Student: The target is an acyl-CoA thioester hydrolase from Candidatus Kryptonia: MNQAEINAEKFKFKIQVQVRSFDLDSYGIVHNSVYLKYFEIARTEYIRQALGIDPGRFFTDFYFVLAKNVCNYITPARFDEILDIYTRVTRVGNSSFEMEYLIEESKTKRTVATGETVIVLLNRETFKPEPIPESVRELIFKFEGNTVLTK

The starting design is a 91-residue minibinder: GDPVLTYDDARVRVEAAIRAAQPSKTDDEVQARVDEIAAETKGPNIEVTLRITPDPDDPGVQLLVFFIRRFDDDGNYLLMREITHSLIIEQ

Co-folded model of the target and the binder:
């Protein structure tokens, strides 16, 4: 497992979330399902802030579906911790793009979780893949630069 | 709970799930998808379980959720990796 190789230096974008009491399980740590919601929040803000696209219009104009989601649970997060959620696009295919996530506890830089998502653009009527619009592709490359894979 | 699966067990369950959800796929398409989905369940020092469930937010989607616990060569626990694949259910 190469999870020790993922670090914040690979990312140009992050958000912060504060762990809330409603995020916790009965043991006082963040419930695993909540990390997927943190990824979703970070992805939405990446679209807004890094790409400069209104997320409401983006998701109204395009039918994106989450084909694959990966979460590696490294160390638990606890009440009142501040989490840095780093997000980047690692790959843009013809009809899909892949994102990577790193969650650190903000004060200690302890790795809490890492993740990946594969997102596919589909036609709403046929559910077949469609090419990602060139304008969206260009915005991703402009933000991420040479680190993004295209195949 | 869920039984620990071998790689071959995981492949059988994934294949059955794909064929049930997506009966229009050819045999070659099914096997390619099984290869892709089951790839991370292969290897030493892991314990794999699989949960197959409807997506609670979308009844037209079936989720294949793998839980992969990894250990070092001495048997010490390292981490857990959760992988979710979405299968669109054909009408």
């Amino acid at each position: 497992m190469n999870q020790a190789e993922i670090n914040a230096e690979k990312f140009k974008f992050k958000i912060q979330v504060q762990v809330r009491s409603f995020d916790l399980d009965s043991y006082g740590i963040v419930h695993n399902s909540v990390y997927l919601k943190y990824f979703e929040i970070a992805r939405t803000e990446y679209i807004r802030q890094a790409l400069g696209i209104d997320p409401g219009r983006f998701f109204t104009d395009f039918y994106f579906v989450l084909a694959k989601n990966v979460c590696n649970y490294i160390t638990p997060a606890r009440f009142d911790e501040i989490l840095d959620i780093y997000t980047r696009v690692t790959r843009v295919g013809n009809s899909s793009f892949e994102m990577e996530y790193l969650i650190e506890e903000s004060k200690t830089k302890r790795t809490v979780a890492t993740g990946e998502t594969v997102i596919v653009l589909l036609n709403r009527e046929t559910f077949k893949p469609e090419p990602i619009p060139e304008s969206v592709r260009e915005l991703i490359f402009k933000f991420e630069g040479n680190t993004v894979l295209t195949k | 709970g869920d039984p620990v699966l071998t790689y071959d067990d995981a492949r059988v369950r994934v294949e059955a799930a794909i064929r049930a959800a997506q009966p229009s796929k050819t045999d070659d398409e099914v096997q390619a998808r099984v290869d892709e989905i089951a790839a991370e369940t292969k290897g030493p020092n892991i314990e794999v379980t699989l949960r197959i469930t409807p997506d609670p937010d979308d009844p037209g989607v079936q989720l294949l959720v793998f839980f992969i616990r990894r250990f070092d060569d001495d048997g010490n626990y390292l981490l857990m990796r959760e992988i979710t694949h979405s299968l669109i259910i054909e009408q």

Where do they meet?

Tutor: The binder's third strand pairs with a target strand, forming backbone hydrogen bonds from M80, E82, T84 and S86 to target Y73, C71, N69 and A67. Binder R81, I83 and H85 lie against that strand too, while E40, on the second helix, forms a salt bridge with target K68. All structures and binding effects here are computed, not measured.

Student: With the start as our reference, what is your call on G60R: keep, cut, or indifferent?

Tutor: Keep; predicted binding improves. The loop glycine has no stable target contact, whereas arginine reaches target F127, and binder I88 gains contact with target V65. Covering the aromatic ring probably helps. This variant becomes the reference.

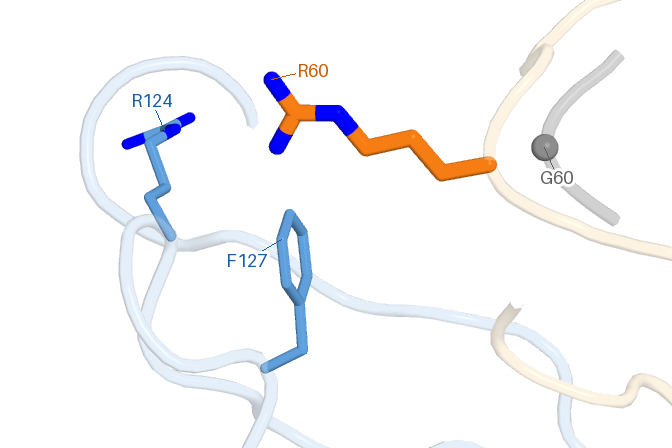
G60R beside target R124 and F127, with the old residue gray, the new one orange and the target's residues blue. Throughout, dashed lines are the polar contacts of just the one model drawn; the description keeps to bonds found in a majority of the models.

Student: Adding E40H and I88Y leaves binding about equal. True or false?

Tutor: False; predicted binding is far worse. Histidine loses the salt bridge to target K68, while tyrosine touches target V65, L122 and F127 just as isoleucine does. Lost charge pairing or added bulk could be responsible, and neither mutation stays.

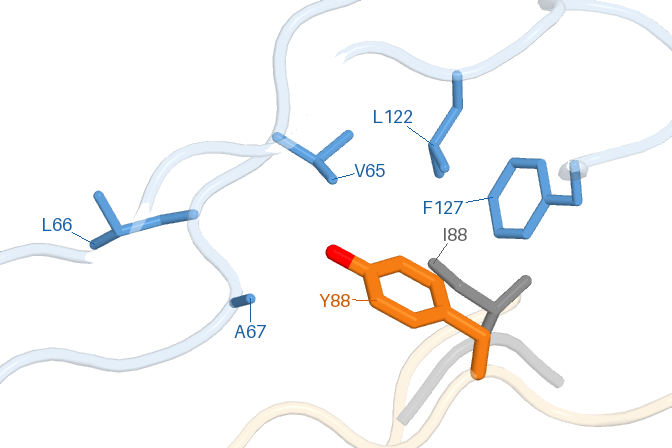
I88Y with target V65, L122 and F127.

Student: Choose one label for R81S: beneficial, detrimental, or neutral.

Tutor: Neutral, by prediction. Serine gives up packing against target V70 and N72 but preserves the hydrogen bond to N72, and binder L79 now rests on that asparagine, perhaps compensating. The reference keeps R81.

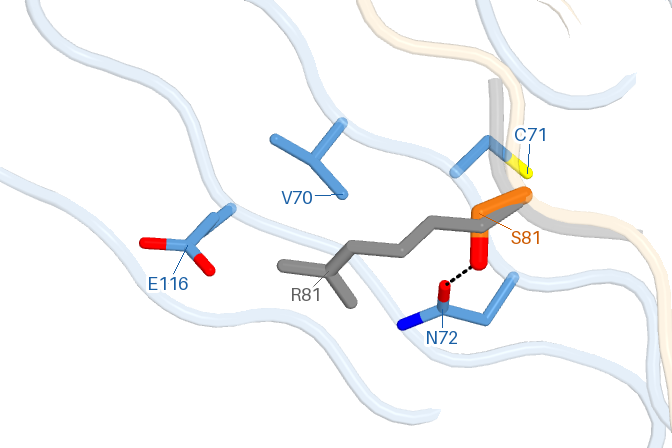
R81S with target V70, N72 and E116.

Student: Is the binder worse after L79Y?

Tutor: No, it is predicted to bind better. On the third strand, leucine only grazes target N72, Y73 and I74. Tyrosine settles against target Q3, N72 and I74, suggesting that its ring covers surface leucine can hardly reach. L79Y joins the reference.

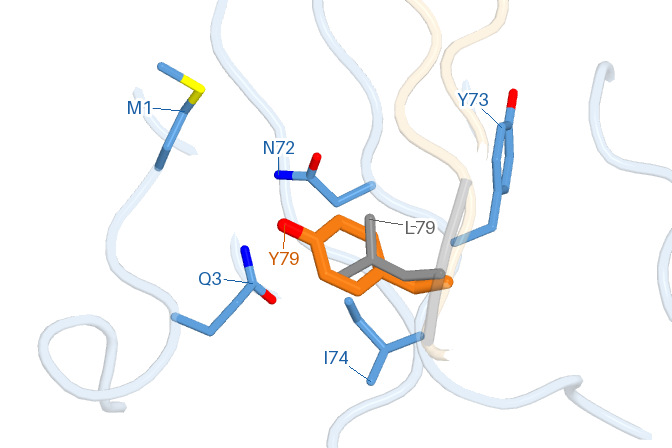
L79Y with target Q3, N72 and I74.

Student: Imagine the reference with D58M and I83N. How would its affinity compare?

Tutor: Lower affinity is expected, so both are dropped. In the loop, methionine trades a hydrogen bond to target Y63 for packing against Y63 and V65. On the strand, asparagine only skims target K68 and V70, where isoleucine sits firmly. Binder I88 gains contact with target F127. This step cannot separate the two mutations' effects.

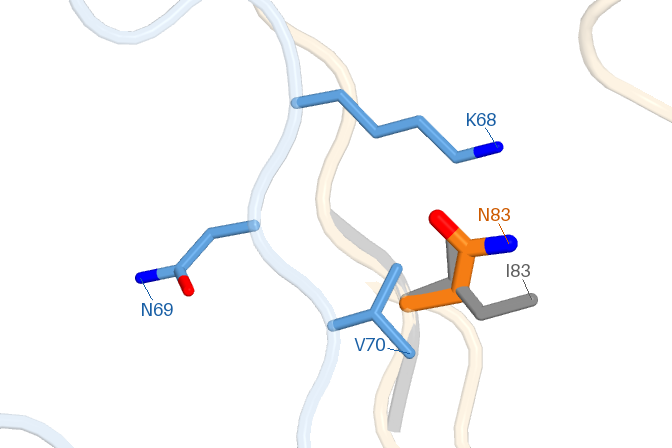
I83N with target K68, N69 and V70.

Student: Keep, cut, or indifferent for M80L with R81I?

Tutor: Cut; modelled binding worsens. Leucine retains methionine's backbone bond and packing with target Y73. Isoleucine loses target V70 and the hydrogen bond to N72, and binder Y79 also loses its N72 contact. A looser hold there is plausible, though M80L may contribute.

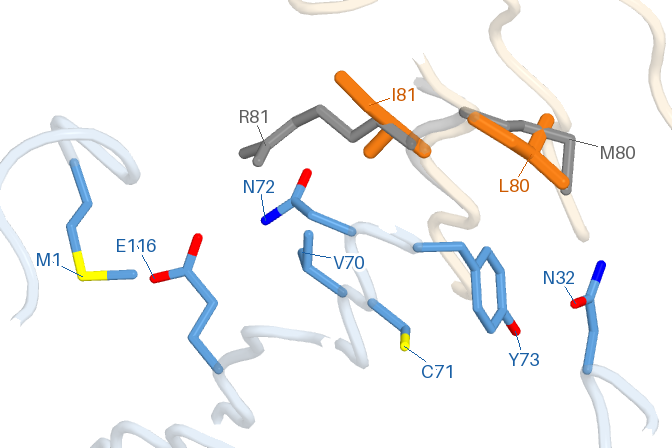
M80L and R81I with target V70, N72 and Y73.

Student: The I88M variant and the reference bind about equally. True or false?

Tutor: True, as predicted. In this reference, I88 only brushes target L122 and F127. Methionine presses against both, but binder D58 loses its hydrogen bond to target Y63, so the changes may cancel. I88 stays.

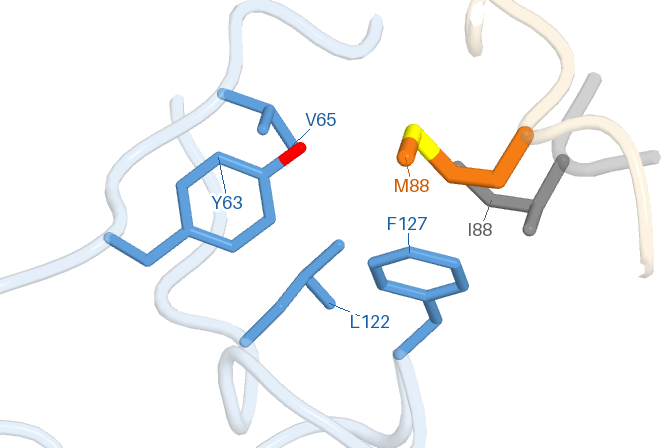
I88M with target Y63, L122 and F127.

Student: Is E82N beneficial, detrimental, or neutral?

Tutor: Detrimental in the prediction, so it is discarded. Asparagine preserves the backbone bond to target C71 and packing against Y73, but loses glutamate's hydrogen bond to that tyrosine. Its shorter reach or missing charge may matter.

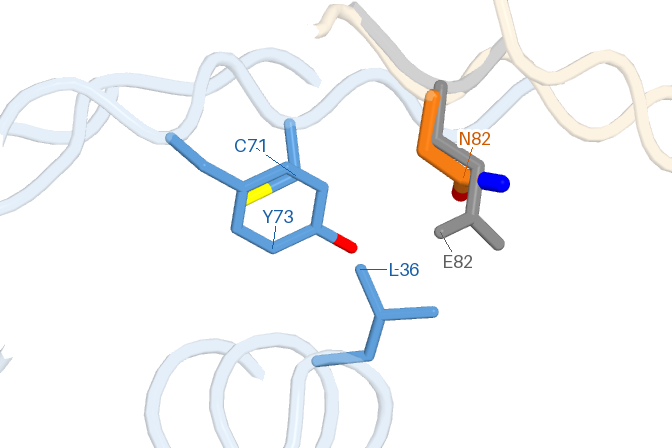
E82N with target L36, C71 and Y73.

Student: Do E82L and I83N together make a worse binder?

Tutor: Yes, predicted binding is much worse. Leucine gains target L36 but cannot hydrogen-bond to Y73 through its side chain, and asparagine retains target V70 but loses K68. New packing of binder T84 on target N69 and binder I88 on target F127 does not rescue the pair, and both are set aside.

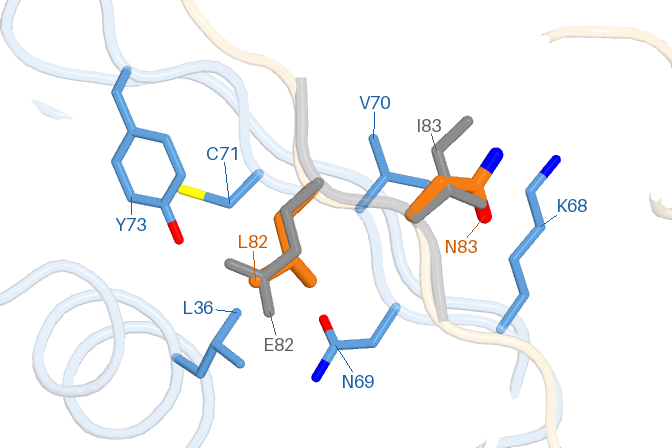
E82L and I83N with target L36, K68, V70 and Y73.

Student: Suppose the only difference is E82R. What happens to affinity?

Tutor: Computed affinity is roughly unchanged. Arginine exchanges the hydrogen bond with target Y73 for one with N32 and adds packing against target S33 and L36. Binder M80 gains contact with target N32, while binder R81 loses packing with target N72. Negative charge seems dispensable here, though the reference keeps E82.

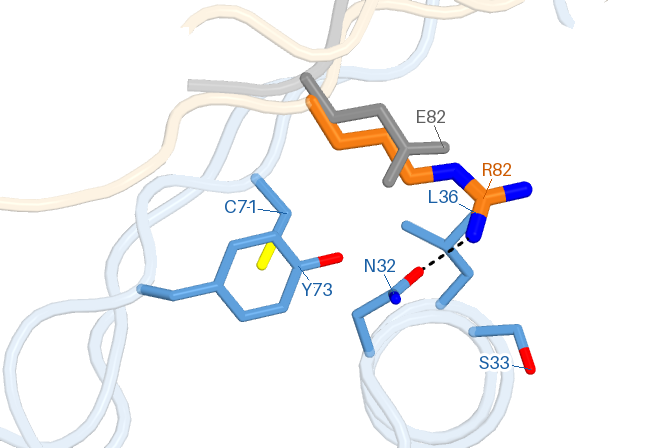
E82R with target N32, S33, L36 and Y73.

Student: Your call on R60L: keep, cut, or indifferent?

Tutor: Indifferent; predicted binding is flat, and R60 remains. Both side chains lean on target F127, which suggests that covering the ring matters more than positive charge.

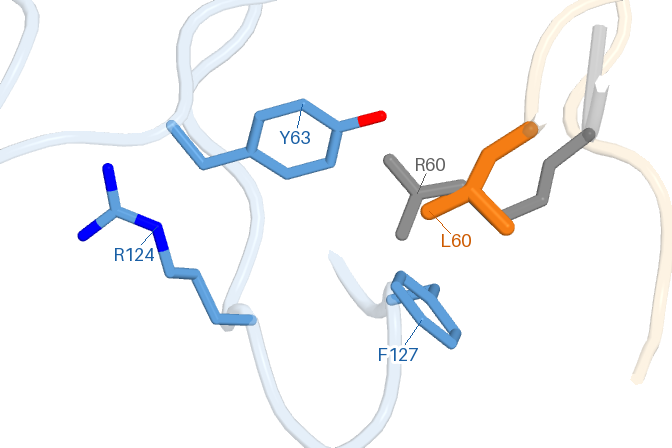
R60L with target Y63, R124 and F127.

Student: True or false: the E82W variant binds about as well as the reference?

Tutor: False; it is predicted to bind far worse and is dropped. Tryptophan adds contact with target N32, S33 and L36 but loses the hydrogen bond to Y73. A large, rigid ring may fit this partly polar spot badly, however much it touches.

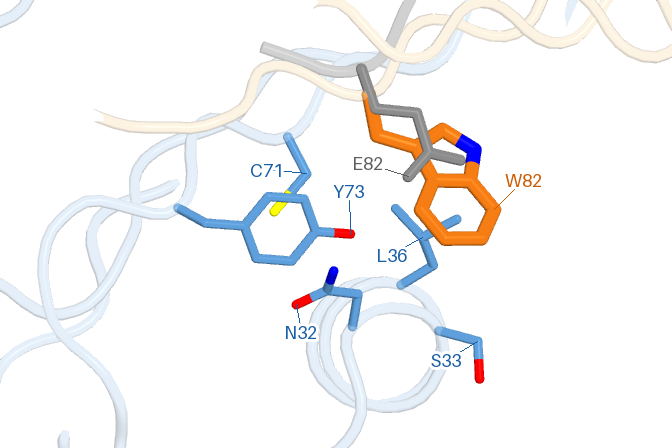
E82W with target N32, S33, L36 and Y73.

Student: Which label fits E82I: beneficial, detrimental, or neutral?

Tutor: Detrimental to computed binding, so E82 stays. The backbone bond to target C71 and packing against Y73 survive, but the hydrogen bond to Y73 goes, and isoleucine has no polar tip to form a substitute.

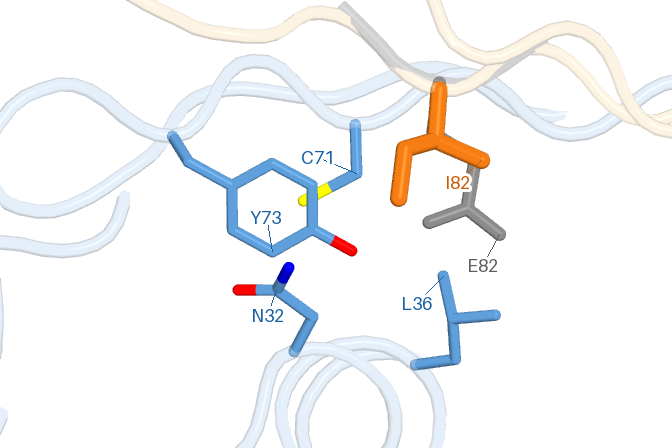
E82I with target L36, C71 and Y73.

Student: Is binding worse after R60W and E82K?

Tutor: No, it is expected to be about the same, and the reference stands. Tryptophan stays against target F127 and adds a hydrogen bond to target Y63, while lysine loses the one to target Y73. Either long, charged lysine is tolerated, or a gain in the loop masks its cost.

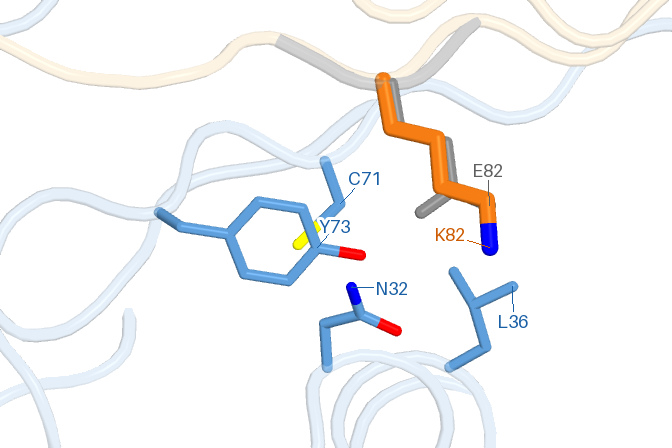
E82K with target N32, C71 and Y73.

Student: Picture the reference with just M80F. How does affinity compare?

Tutor: Predicted affinity is lower, so methionine stays. Both residues make the backbone bond to target Y73 and rest against it, so the contacts do not explain the loss.

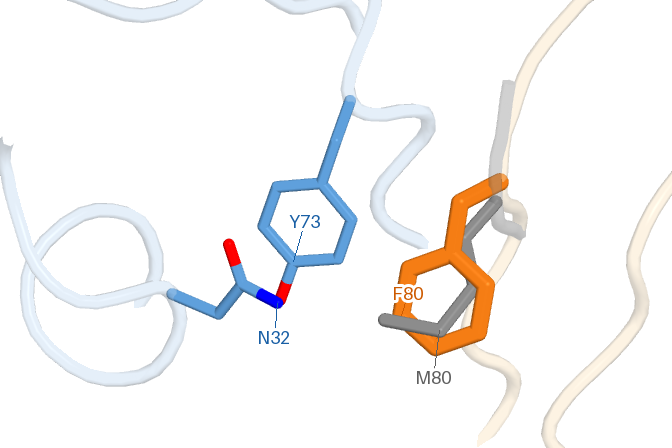
M80F with target N32 and Y73.

Student: And I83F: keep, cut, or indifferent?

Tutor: Cut; modelled binding worsens greatly. Isoleucine contacts target K68 and V70, whereas phenylalanine retains only V70. A compact, branched side chain suits a strand and probably fits against the valine and lysine's hydrocarbon stem better than a flat ring does.

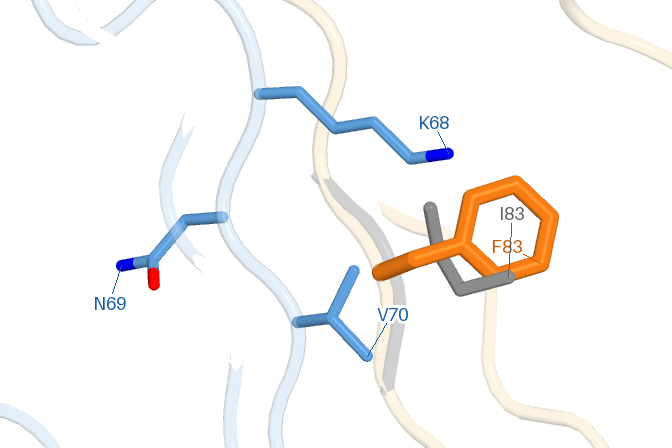
I83F with target K68, N69 and V70.

Student: With D58N and V61I, binding about matches the reference. True or false?

Tutor: False; predicted binding is better. Asparagine preserves the hydrogen bond to target Y63 and adds contact with F127. On the binder's second strand, isoleucine reaches target V65 and F127, where valine has no lasting contact. Binder R60 also gains a hydrogen bond to the backbone of target E125, and binder I88 meets target F127. Enclosing that ring may explain the gain, though neither mutation can be credited alone. Both join the reference.

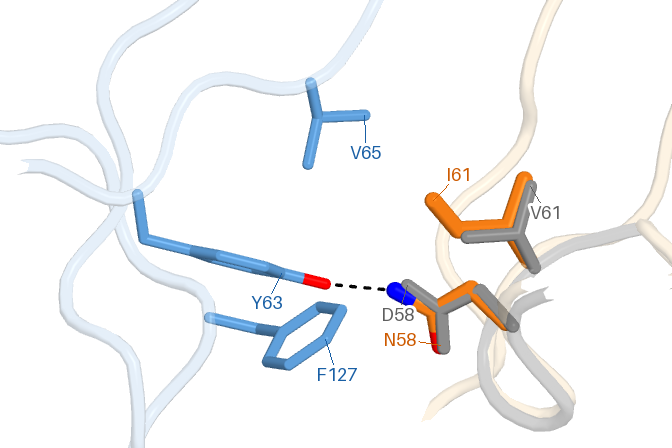
D58N and V61I with target Y63, V65 and F127.

Student: How would you label L78K with E82D: beneficial, detrimental, or neutral?

Tutor: Detrimental, by prediction, so neither is kept. Lysine loses leucine's faint contact with target I74. Aspartate retains glutamate's interactions with target C71 and Y73, hydrogen bonds included. The contacts offer little explanation, and either mutation could be responsible.

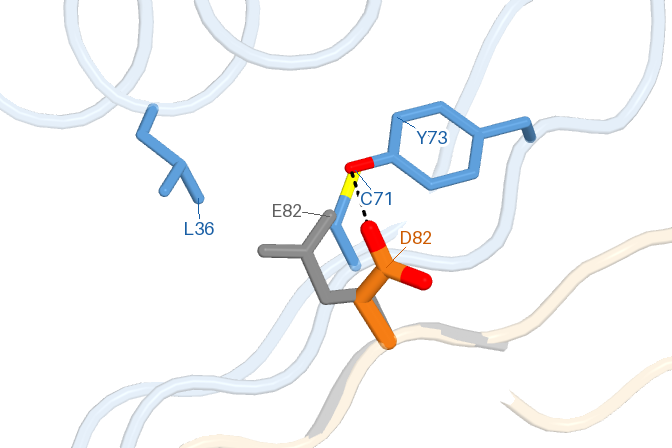
E82D with target L36, C71 and Y73.

Student: Which design ranks highest overall?

Tutor: The one carrying D58N, G60R, V61I and L79Y. Its interface is confidently modelled, and it is predicted to bind far better than the start: GDPVLTYDDARVRVEAAIRAAQPSKTDDEVQARVDEIAAETKGPNIEVTLRITPDPDNPRIQLLVFFIRRFDDDGNYLYMREITHSLIIEQ

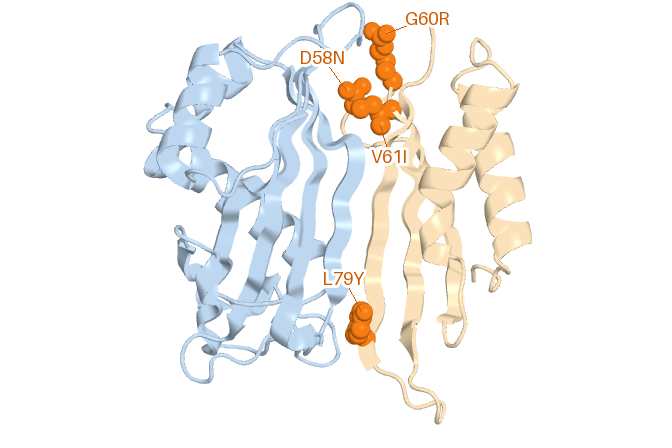
The final complex, with the target pale blue, the binder pale orange and the side chains of D58N, G60R, V61I and L79Y as orange spheres.

Student: So what does this target want from a binder?

Tutor: The predictions favor a strand paired with target A67 to Y73 through binder positions 80, 82, 84 and 86, with extra packing at both ends. At one end, binder Y79 covers target N72 and I74. At the other, binder N58, R60, I61 and I88 gather around target F127, and leucine also appears acceptable at 60.

Between them, the predictions favor methionine at 80, a side chain at 81 that can hydrogen-bond to target N72, a long, flexible, charged residue such as glutamate or arginine at 82, and isoleucine at 83. They argue against phenylalanine at 80 or 83, against asparagine or hydrophobic residues at 82 and, less certainly, against asparagine at 83.